# Mutating a nanobody against a *Macrostomum lignano* glutaredoxin domain-containing protein

Target sequence: MSLRIFVSSTSGSMKIKEQQAYIKRILDGLGLAYEEIDISDPKNAEAKAEMQEAAKTHSKSVVPPHLLRDNNYIGDGQDFYDAVEDDNIEVFLQVPGAKEKKIEPLEKGGSDENDTEKVPQD

Starting nanobody (VHH): QVQLVESGGGLVQAGDSLRLSCAASGRFVDLLSMGWFRQAPGKERERVASINDDGSSTDYADSVKGRFTISRDNAKRTLYLQMNTLKPEDTAVYYCAAWGPFAKDYWGQGTQVTVSS

The two are predicted to dock like this:
Amino acid sequence: MSLRIFVSSTSGSMKIKEQQAYIKRILDGLGLAYEEIDISDPKNAEAKAEMQEAAKTHSKSVVPPHLLRDNNYIGDGQDFYDAVEDDNIEVFLQVPGAKEKKIEPLEKGGSDENDTEKVPQD
Amino acid sequence: QVQLVESGGGLVQAGDSLRLSCAASGRFVDLLSMGWFRQAPGKERERVASINDDGSSTDYADSVKGRFTISRDNAKRTLYLQMNTLKPEDTAVYYCAAWGPFAKDYWGQGTQVTVSS
Repeated sequence: MSLRIFVSSTSGSMKIKEQQAYIKRILDGLGLAYEEIDISDPKNAEAKAEMQEAAKTHSKSVVPPHLLRDNNYIGDGQDFYDAVEDDNIEVFLQVPGAKEKKIEPLEKGGSDENDTEKVPQD
Repeated sequence: QVQLVESGGGLVQAGDSLRLSCAASGRFVDLLSMGWFRQAPGKERERVASINDDGSSTDYADSVKGRFTISRDNAKRTLYLQMNTLKPEDTAVYYCAAWGPFAKDYWGQGTQVTVSS
């Protein structure tokens, strides 16, 4: 039952690099064991193909980051973030013994669609 | 899940100092960038200052550079804005904000700062 995070060390997108770093920092803070797979490394070509096929099967872009546990696709970076926001990250990551928390449905939309200006980058 | 609550606003005179605080909650809020924004009546909200997650990088609007200092204490989950040499032009509602590499931004309800002549 191994957790793998797929990243690209050569991504031209600063946003993607920041997302990859965020995910790793959370995994480290949770004390979870994981393997980091850099898809830009030619030695990882088979693992890259596995990740890309799994992402496509779940109607996701093949652009990192992506997470798998053993042979099962867990999700992409946005799915990870949504799980963090829902306080459900251990269930999302399929941590043994993790239990899904009860979440009351919200019939009202989120408030940051109300013309809130995006905060500046760095 | 992330909540931000500002405090420390008030009425002061030009030349005075104020320190704003923002109490942040949330399991991983210390991994987010944070900042202060302000909105004066009839004006658009503008960035005042921003700081990255570990405090190693800061940025300021030109209008406050040299007078305001942003800082954060991740152990206390608190963001600060030290405002020195205040001017009537600094009068506004000041908002604490937090953001990460994803699309969702978080905002406090704001604290009023009023600087009289």

The target, a glutaredoxin domain-containing protein, offers a largely helical site. The nanobody's CDR1 loop lies against target Tyr22, Arg25, Ile26, Leu30 and Val84, while CDR2 reaches Arg25. CDR3 spans target Glu18, Gln19 and Tyr22 on one side and Gly77, Gln78, Tyr81 and Glu85 on the other. Nanobody Trp99 and parts of the framework also touch Val119 and Pro120 in the target's tail.

Residues are numbered sequentially along each chain, without an antibody numbering scheme. All structures and binding outcomes here are computed predictions, not measurements.

## 1. L31H and F102W

In the starting nanobody, Leu31 of CDR1 rests on target Tyr22, Arg25 and Ile26. Phe102 of CDR3 sits among target Gln19, Tyr22, Gly77, Gln78 and Tyr81. Together, L31H and F102W leave the nanobody a stronger predicted binder, and both are carried forward.

His31 and Trp102 keep the same partners as the pose shifts. Nanobody Phe28 gains target Ile89, while nanobody Lys104 and Trp107 lose target Tyr81 and Val119, respectively. The larger indole may fill its site better, but neither mutation can be credited alone.

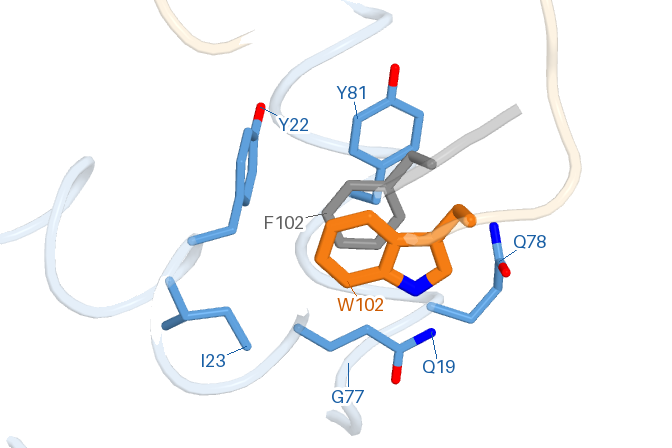
F102W, with the old side chain in gray, the new one in orange, and target Gln19, Tyr22, Ile23, Gly77, Gln78 and Tyr81 in blue. Each close-up shows one of several predicted models, with close polar atoms joined by dashes; the description keeps to bonds found in a majority of the models.

## 2. G100P

Gly100 in CDR3 has no stable contact with the target. Introducing G100P sharply lowers predicted affinity relative to the best design so far, and the mutant is dropped.

No reliable bound structure emerges. Glycine allows backbone angles that proline forbids, so this loop may be unable to absorb the restriction.

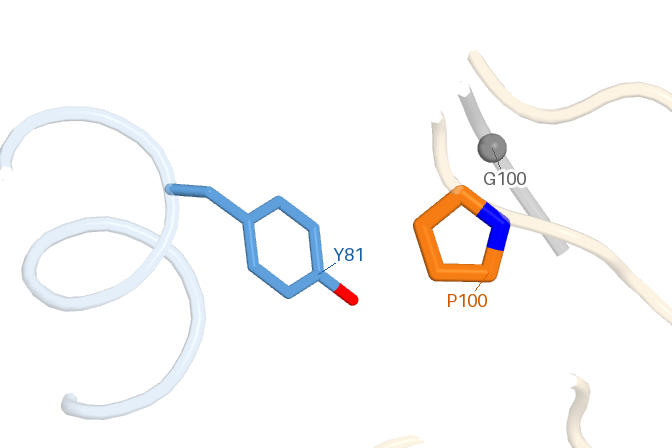
G100P beside target Tyr81.

## 3. D30N

Asp30 in CDR1 also lacks a lasting target contact, and asparagine removes its charge while keeping its shape. The predicted outcome of D30N is no real change in binding, so Asp30 stays.

Asn30 finds no partner either, although the pose shifts and nanobody Trp102 reaches target Ile23. The charge here appears to matter little.

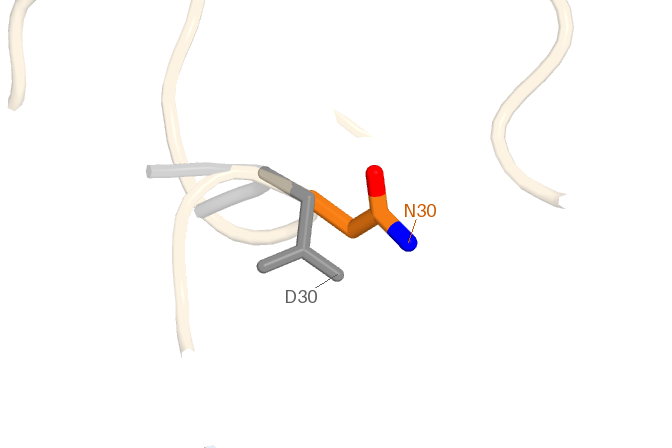
D30N, with no target residue near enough to draw.

## 4. D53W

Asp53 in CDR2 forms a salt bridge with target Arg25. When introduced into the best design so far, D53W improves predicted binding, and it is carried forward.

Trp53 now lies against Arg25, and in the shifted pose the backbone of nanobody His31 gains a hydrogen bond to that same arginine. An aromatic ring suits arginine's flat, charged group, so this packing and the new bond plausibly outweigh the lost salt bridge.

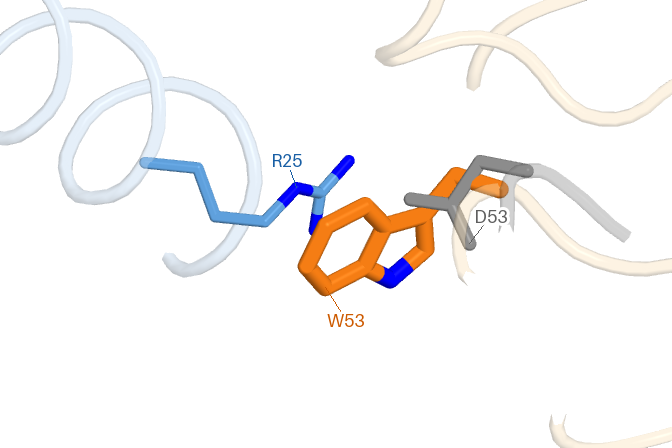
D53W beside target Arg25.

## 5. H31W and P101K

Nanobody His31 touches target Tyr22, Arg25 and Ile26. Pro101 in CDR3 nestles against target Glu18, Gln19 and Tyr22, its backbone hydrogen-bonded to Gln19. The complex bearing H31W and P101K is predicted to be much looser than with the best design so far, and both are discarded.

The mutant cannot be placed on the target with confidence. Tryptophan could crowd position 31, or lysine could unsettle CDR3, and the pair does not separate these possibilities.

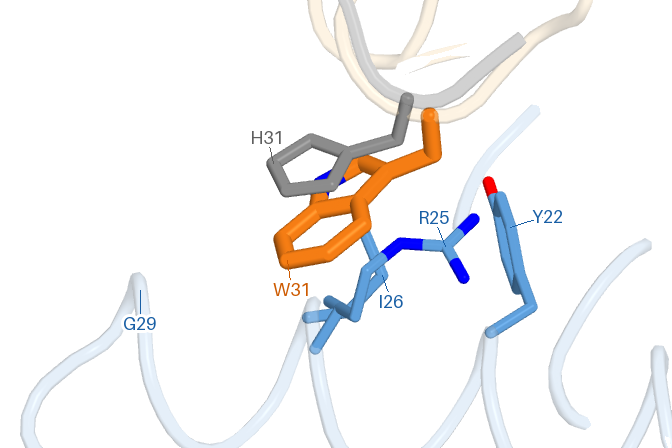
H31W laid onto the earlier design's pose, with target Tyr22, Arg25, Ile26 and Gly29.

## 6. G100P

Nanobody Gly100, still without a regular partner, is mutated again, now with Trp53 present. G100P leaves the nanobody a much weaker predicted binder and is not kept.

Nanobody Pro100, Pro101 and Ala103 all come to rest on target Tyr81. However, Pro101 loses target Glu18, and nanobody Lys104 loses its salt bridge to target Glu85. The loop seems to gather around Tyr81 at the expense of more useful contacts.

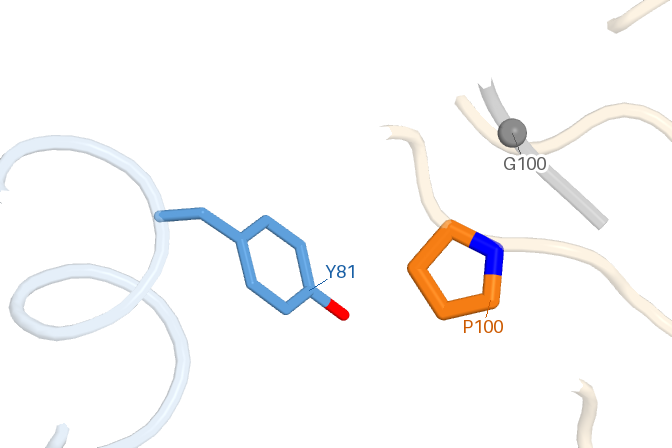
G100P near target Tyr81.

## 7. Y106I

Tyr106 in CDR3 hydrogen-bonds to target Tyr81 and Glu85. Introducing Y106I lowers predicted affinity, so the tyrosine stays.

Ile106 only grazes those residues, and its side chain cannot form hydrogen bonds. A new backbone hydrogen bond between nanobody Gln1 and target Glu85 apparently does not make up for tyrosine's reach and hydroxyl group.

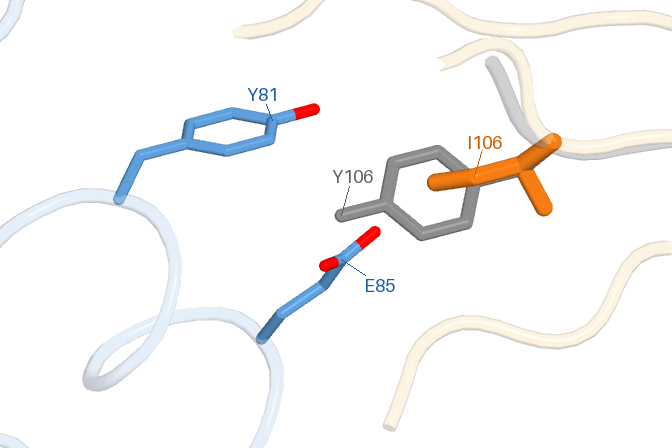
Y106I with target Tyr81 and Glu85, the old binder laid onto the new pose.

## 8. W102N and Y106M

Nanobody Trp102 spans target Gln19, Tyr22, Gly77, Gln78 and Tyr81, while nanobody Tyr106 bonds to Tyr81 and Glu85. The predicted outcome of W102N with Y106M is a large loss of binding, and neither is retained.

Asn102 keeps only Gln78 and Tyr81, and Met106 scarcely reaches Tyr81 and Glu85. Nanobody Gly100 and Pro101 gain contact with Tyr81, but Pro101 loses its hydrogen bond to Gln19. Removing either aromatic side chain could contribute to the loss.

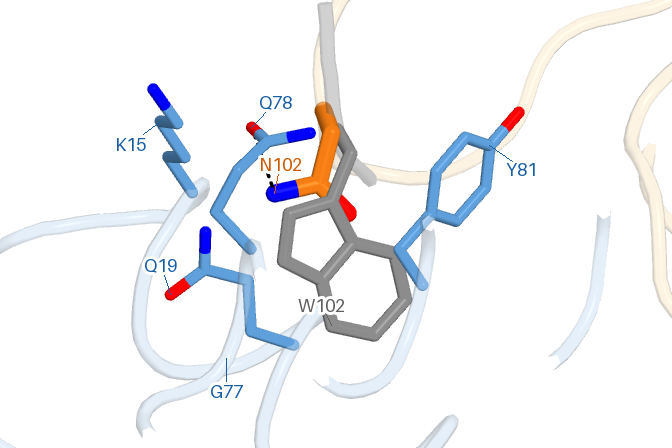
W102N with target Lys15, Gln19, Gly77, Gln78 and Tyr81, the old binder laid onto the new pose.

## 9. A103P

Ala103 in CDR3 makes no consistent target contact. When introduced into this binder, A103P has no appreciable effect on predicted binding, and the best design so far stands.

Pro103 also lacks a partner. The pose shifts and nanobody Tyr106 loses its hydrogen bond to target Tyr81, yet the loop seems to tolerate the stiffer backbone.

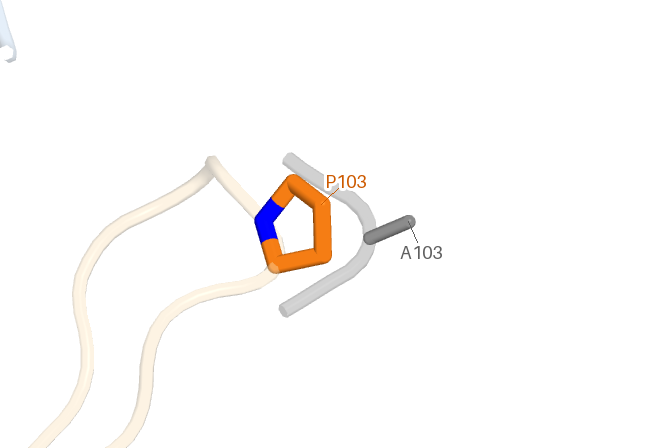
A103P, with no target residue close enough to show.

## 10. D30N

Nanobody Asp30, still without a firm contact, is now mutated in the design carrying Trp53. The complex bearing D30N is predicted to be about as tight as with the best design so far, and the mutation is left out.

The pose moves, but Asn30 remains unengaged, again suggesting a position that contributes little directly.

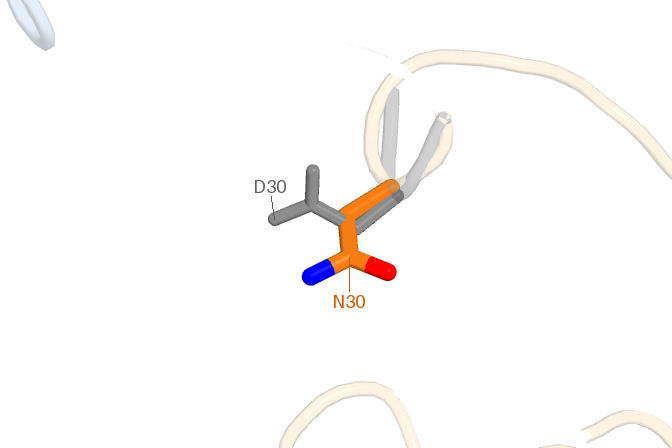
D30N, with the old binder laid onto the new pose and no target residue near enough to draw.

## 11. P101K and K104H

Nanobody Pro101 sits against target Glu18, Gln19 and Tyr22, and Lys104 of the same loop forms a salt bridge with target Glu85. P101K with K104H leaves the nanobody a far weaker predicted binder, and both are dropped.

There is no dependable pose to inspect. Histidine is shorter than lysine and mostly neutral, making it a poorer partner for glutamate. P101K also appears in mutant 5, which casts suspicion on it without isolating it.

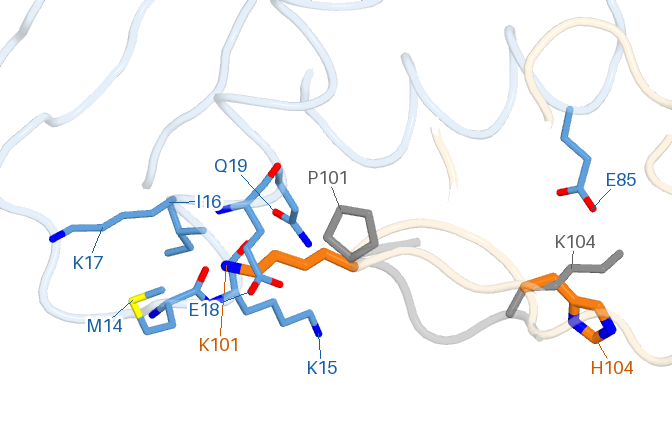
P101K and K104H laid onto the earlier design's pose, with target Met14, Lys15, Ile16, Lys17, Glu18, Gln19 and Glu85.

## 12. P101I

Here nanobody Pro101, with its packing and its backbone hydrogen bond to target Gln19, is mutated alone. Introducing P101I greatly lowers predicted affinity, so the proline stays.

Again the bound arrangement is uncertain. Since isoleucine is also nonpolar, hydrophobicity seems insufficient. Proline's compact ring probably shapes the loop to fit the target helix, which would also fit the P101K results.

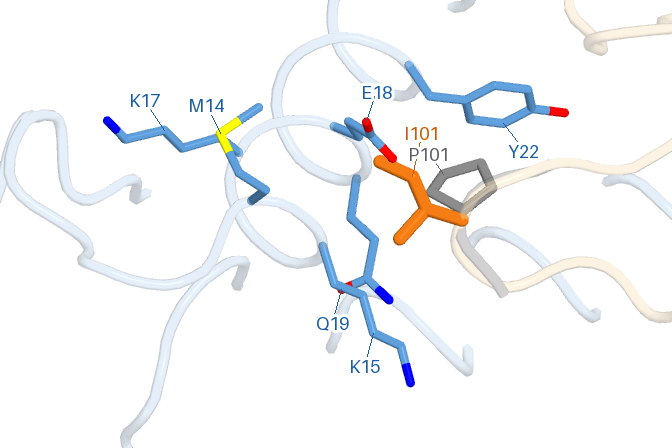
P101I laid onto the earlier design's pose, with target Met14, Lys15, Lys17, Glu18, Gln19 and Tyr22.

## 13. W53E and W102M

Nanobody Trp53 leans on target Arg25, while Trp102 in CDR3 bridges the target surfaces around Tyr22 and Tyr81. The predicted outcome of W53E with W102M is a severe loss of binding, and both tryptophans stay.

No trustworthy complex is modelled. Glutamate could in principle pair with Arg25, and methionine is hydrophobic, but neither offers a broad, flat ring. Their shares of the loss are unknown.

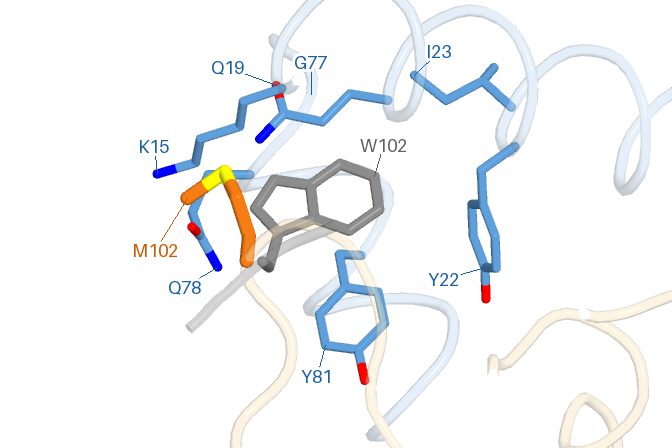
W102M laid onto the earlier design's pose, with target Lys15, Gln19, Tyr22, Ile23, Gly77, Gln78 and Tyr81.

## 14. G100P and A103P

Neither Gly100 nor Ala103 in CDR3 holds a stable target contact. When introduced together, G100P and A103P greatly improve predicted binding, and this mutant becomes the best design so far.

Pro100 rests on target Tyr81, and Pro103 brushes target Gln78. The pose shifts, bringing nanobody Arg27 near the like-charged target Lys101.

In this same background, G100P alone is strongly unfavorable and A103P alone is neutral, so the gain depends on the pair. Pro103 may let the loop accommodate Pro100 without sacrificing target Glu18 and Glu85, as happens in mutant 6.

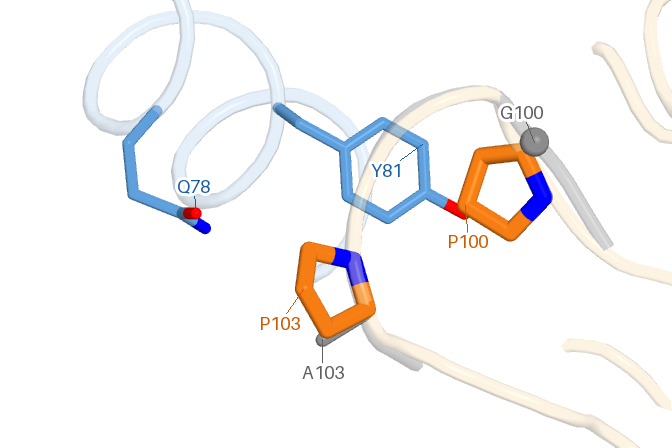
G100P and A103P with target Gln78 and Tyr81, the old binder laid onto the new pose.

## 15. H31Q

Nanobody His31 contacts target Tyr22, Arg25 and Ile26, and now hydrogen-bonds to Arg25 through both backbone and side chain. The modelled complex bearing H31Q is likely no tighter or looser than with the best design so far, so His31 stays.

Gln31 reproduces these contacts despite a shifted pose. Its similar size and polarity probably let it do the same job.

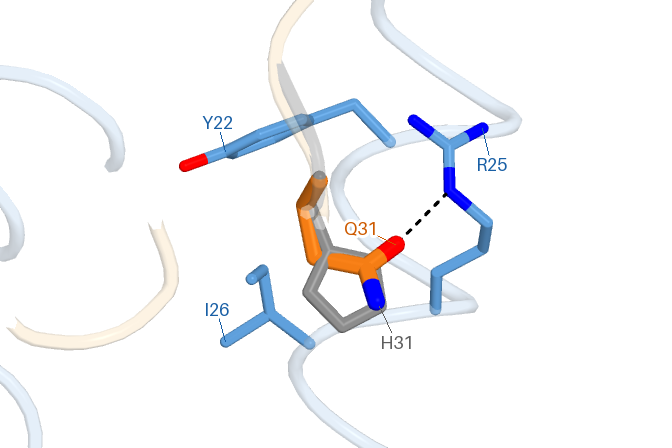
H31Q with target Tyr22, Arg25 and Ile26, the old binder laid onto the new pose.

## 16. P100T and Y106F

Nanobody Pro100 lies on target Tyr81, and nanobody Tyr106 hydrogen-bonds to Tyr81 and Glu85. P100T with Y106F leaves a much weaker predicted binder, and neither is kept.

Thr100 still touches Tyr81, but Phe106, lacking the hydroxyl, loses the hydrogen bonds and only skims Tyr81. As the pose shifts, nanobody Trp102 and Lys104 lose their packing against target Ile23 and Glu85, respectively. A more flexible loop, the missing hydroxyl or both may be responsible.

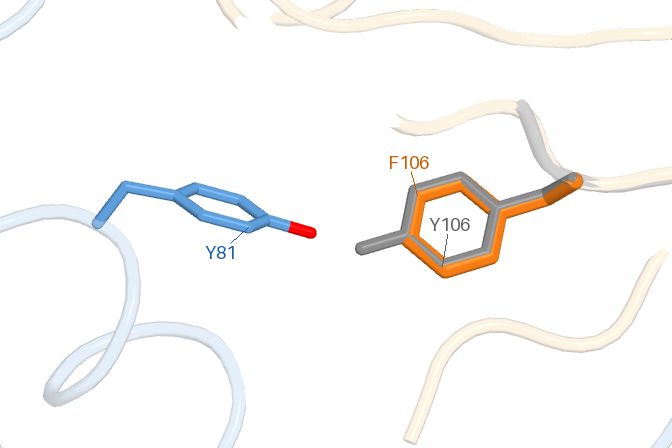
Y106F with target Tyr81, the old binder laid onto the new pose.

## What this target wants from a binder

The best design overall is mutant 14, which carries L31H, D53W, G100P, F102W and A103P. It is predicted to bind far better than the starting nanobody, with a confidently modelled interface.

Final sequence: QVQLVESGGGLVQAGDSLRLSCAASGRFVDHLSMGWFRQAPGKERERVASINWDGSSTDYADSVKGRFTISRDNAKRTLYLQMNTLKPEDTAVYYCAAWPPWPKDYWGQGTQVTVSS

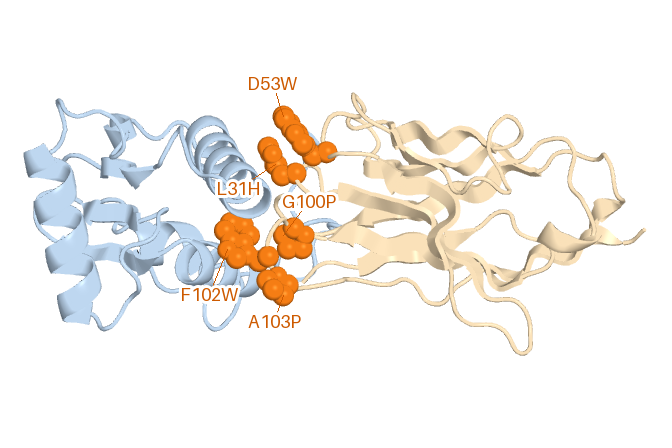
The whole final complex, with the target in pale blue, the nanobody in pale orange, and side chains that differ from the start as orange spheres.

The predictions favor a proline-rich CDR3 fitted against the target's helices. Nanobody Pro101 meets target Glu18, Gln19 and Tyr22, while a large aromatic, Trp102, reaches from target Tyr22 and Ile23 across to Tyr81. Prolines at nanobody positions 100 and 103 are favored as a pair. Nearby, nanobody Lys104 supplies a positive charge for target Glu85, and nanobody Tyr106 hydrogen-bonds to Tyr81 and Glu85.

Around target Arg25, the predictions prefer tryptophan to aspartate at nanobody position 53 and accept histidine or glutamine at 31. Position 30 takes aspartate or asparagine equally well. Nanobody Phe28 covers target Ile26, Leu30 and Val84, and nanobody Arg27 pairs with target Asp87 and Glu90, though neither position is tested. The starting contacts with the target's tail are absent from the final interface.

The predictions disfavor replacing nanobody Pro101, adding Pro100 without Pro103, and stripping Tyr106 of its hydrogen bonds. Smaller side chains at position 102 also look unfavorable, although they are tried only alongside other mutations.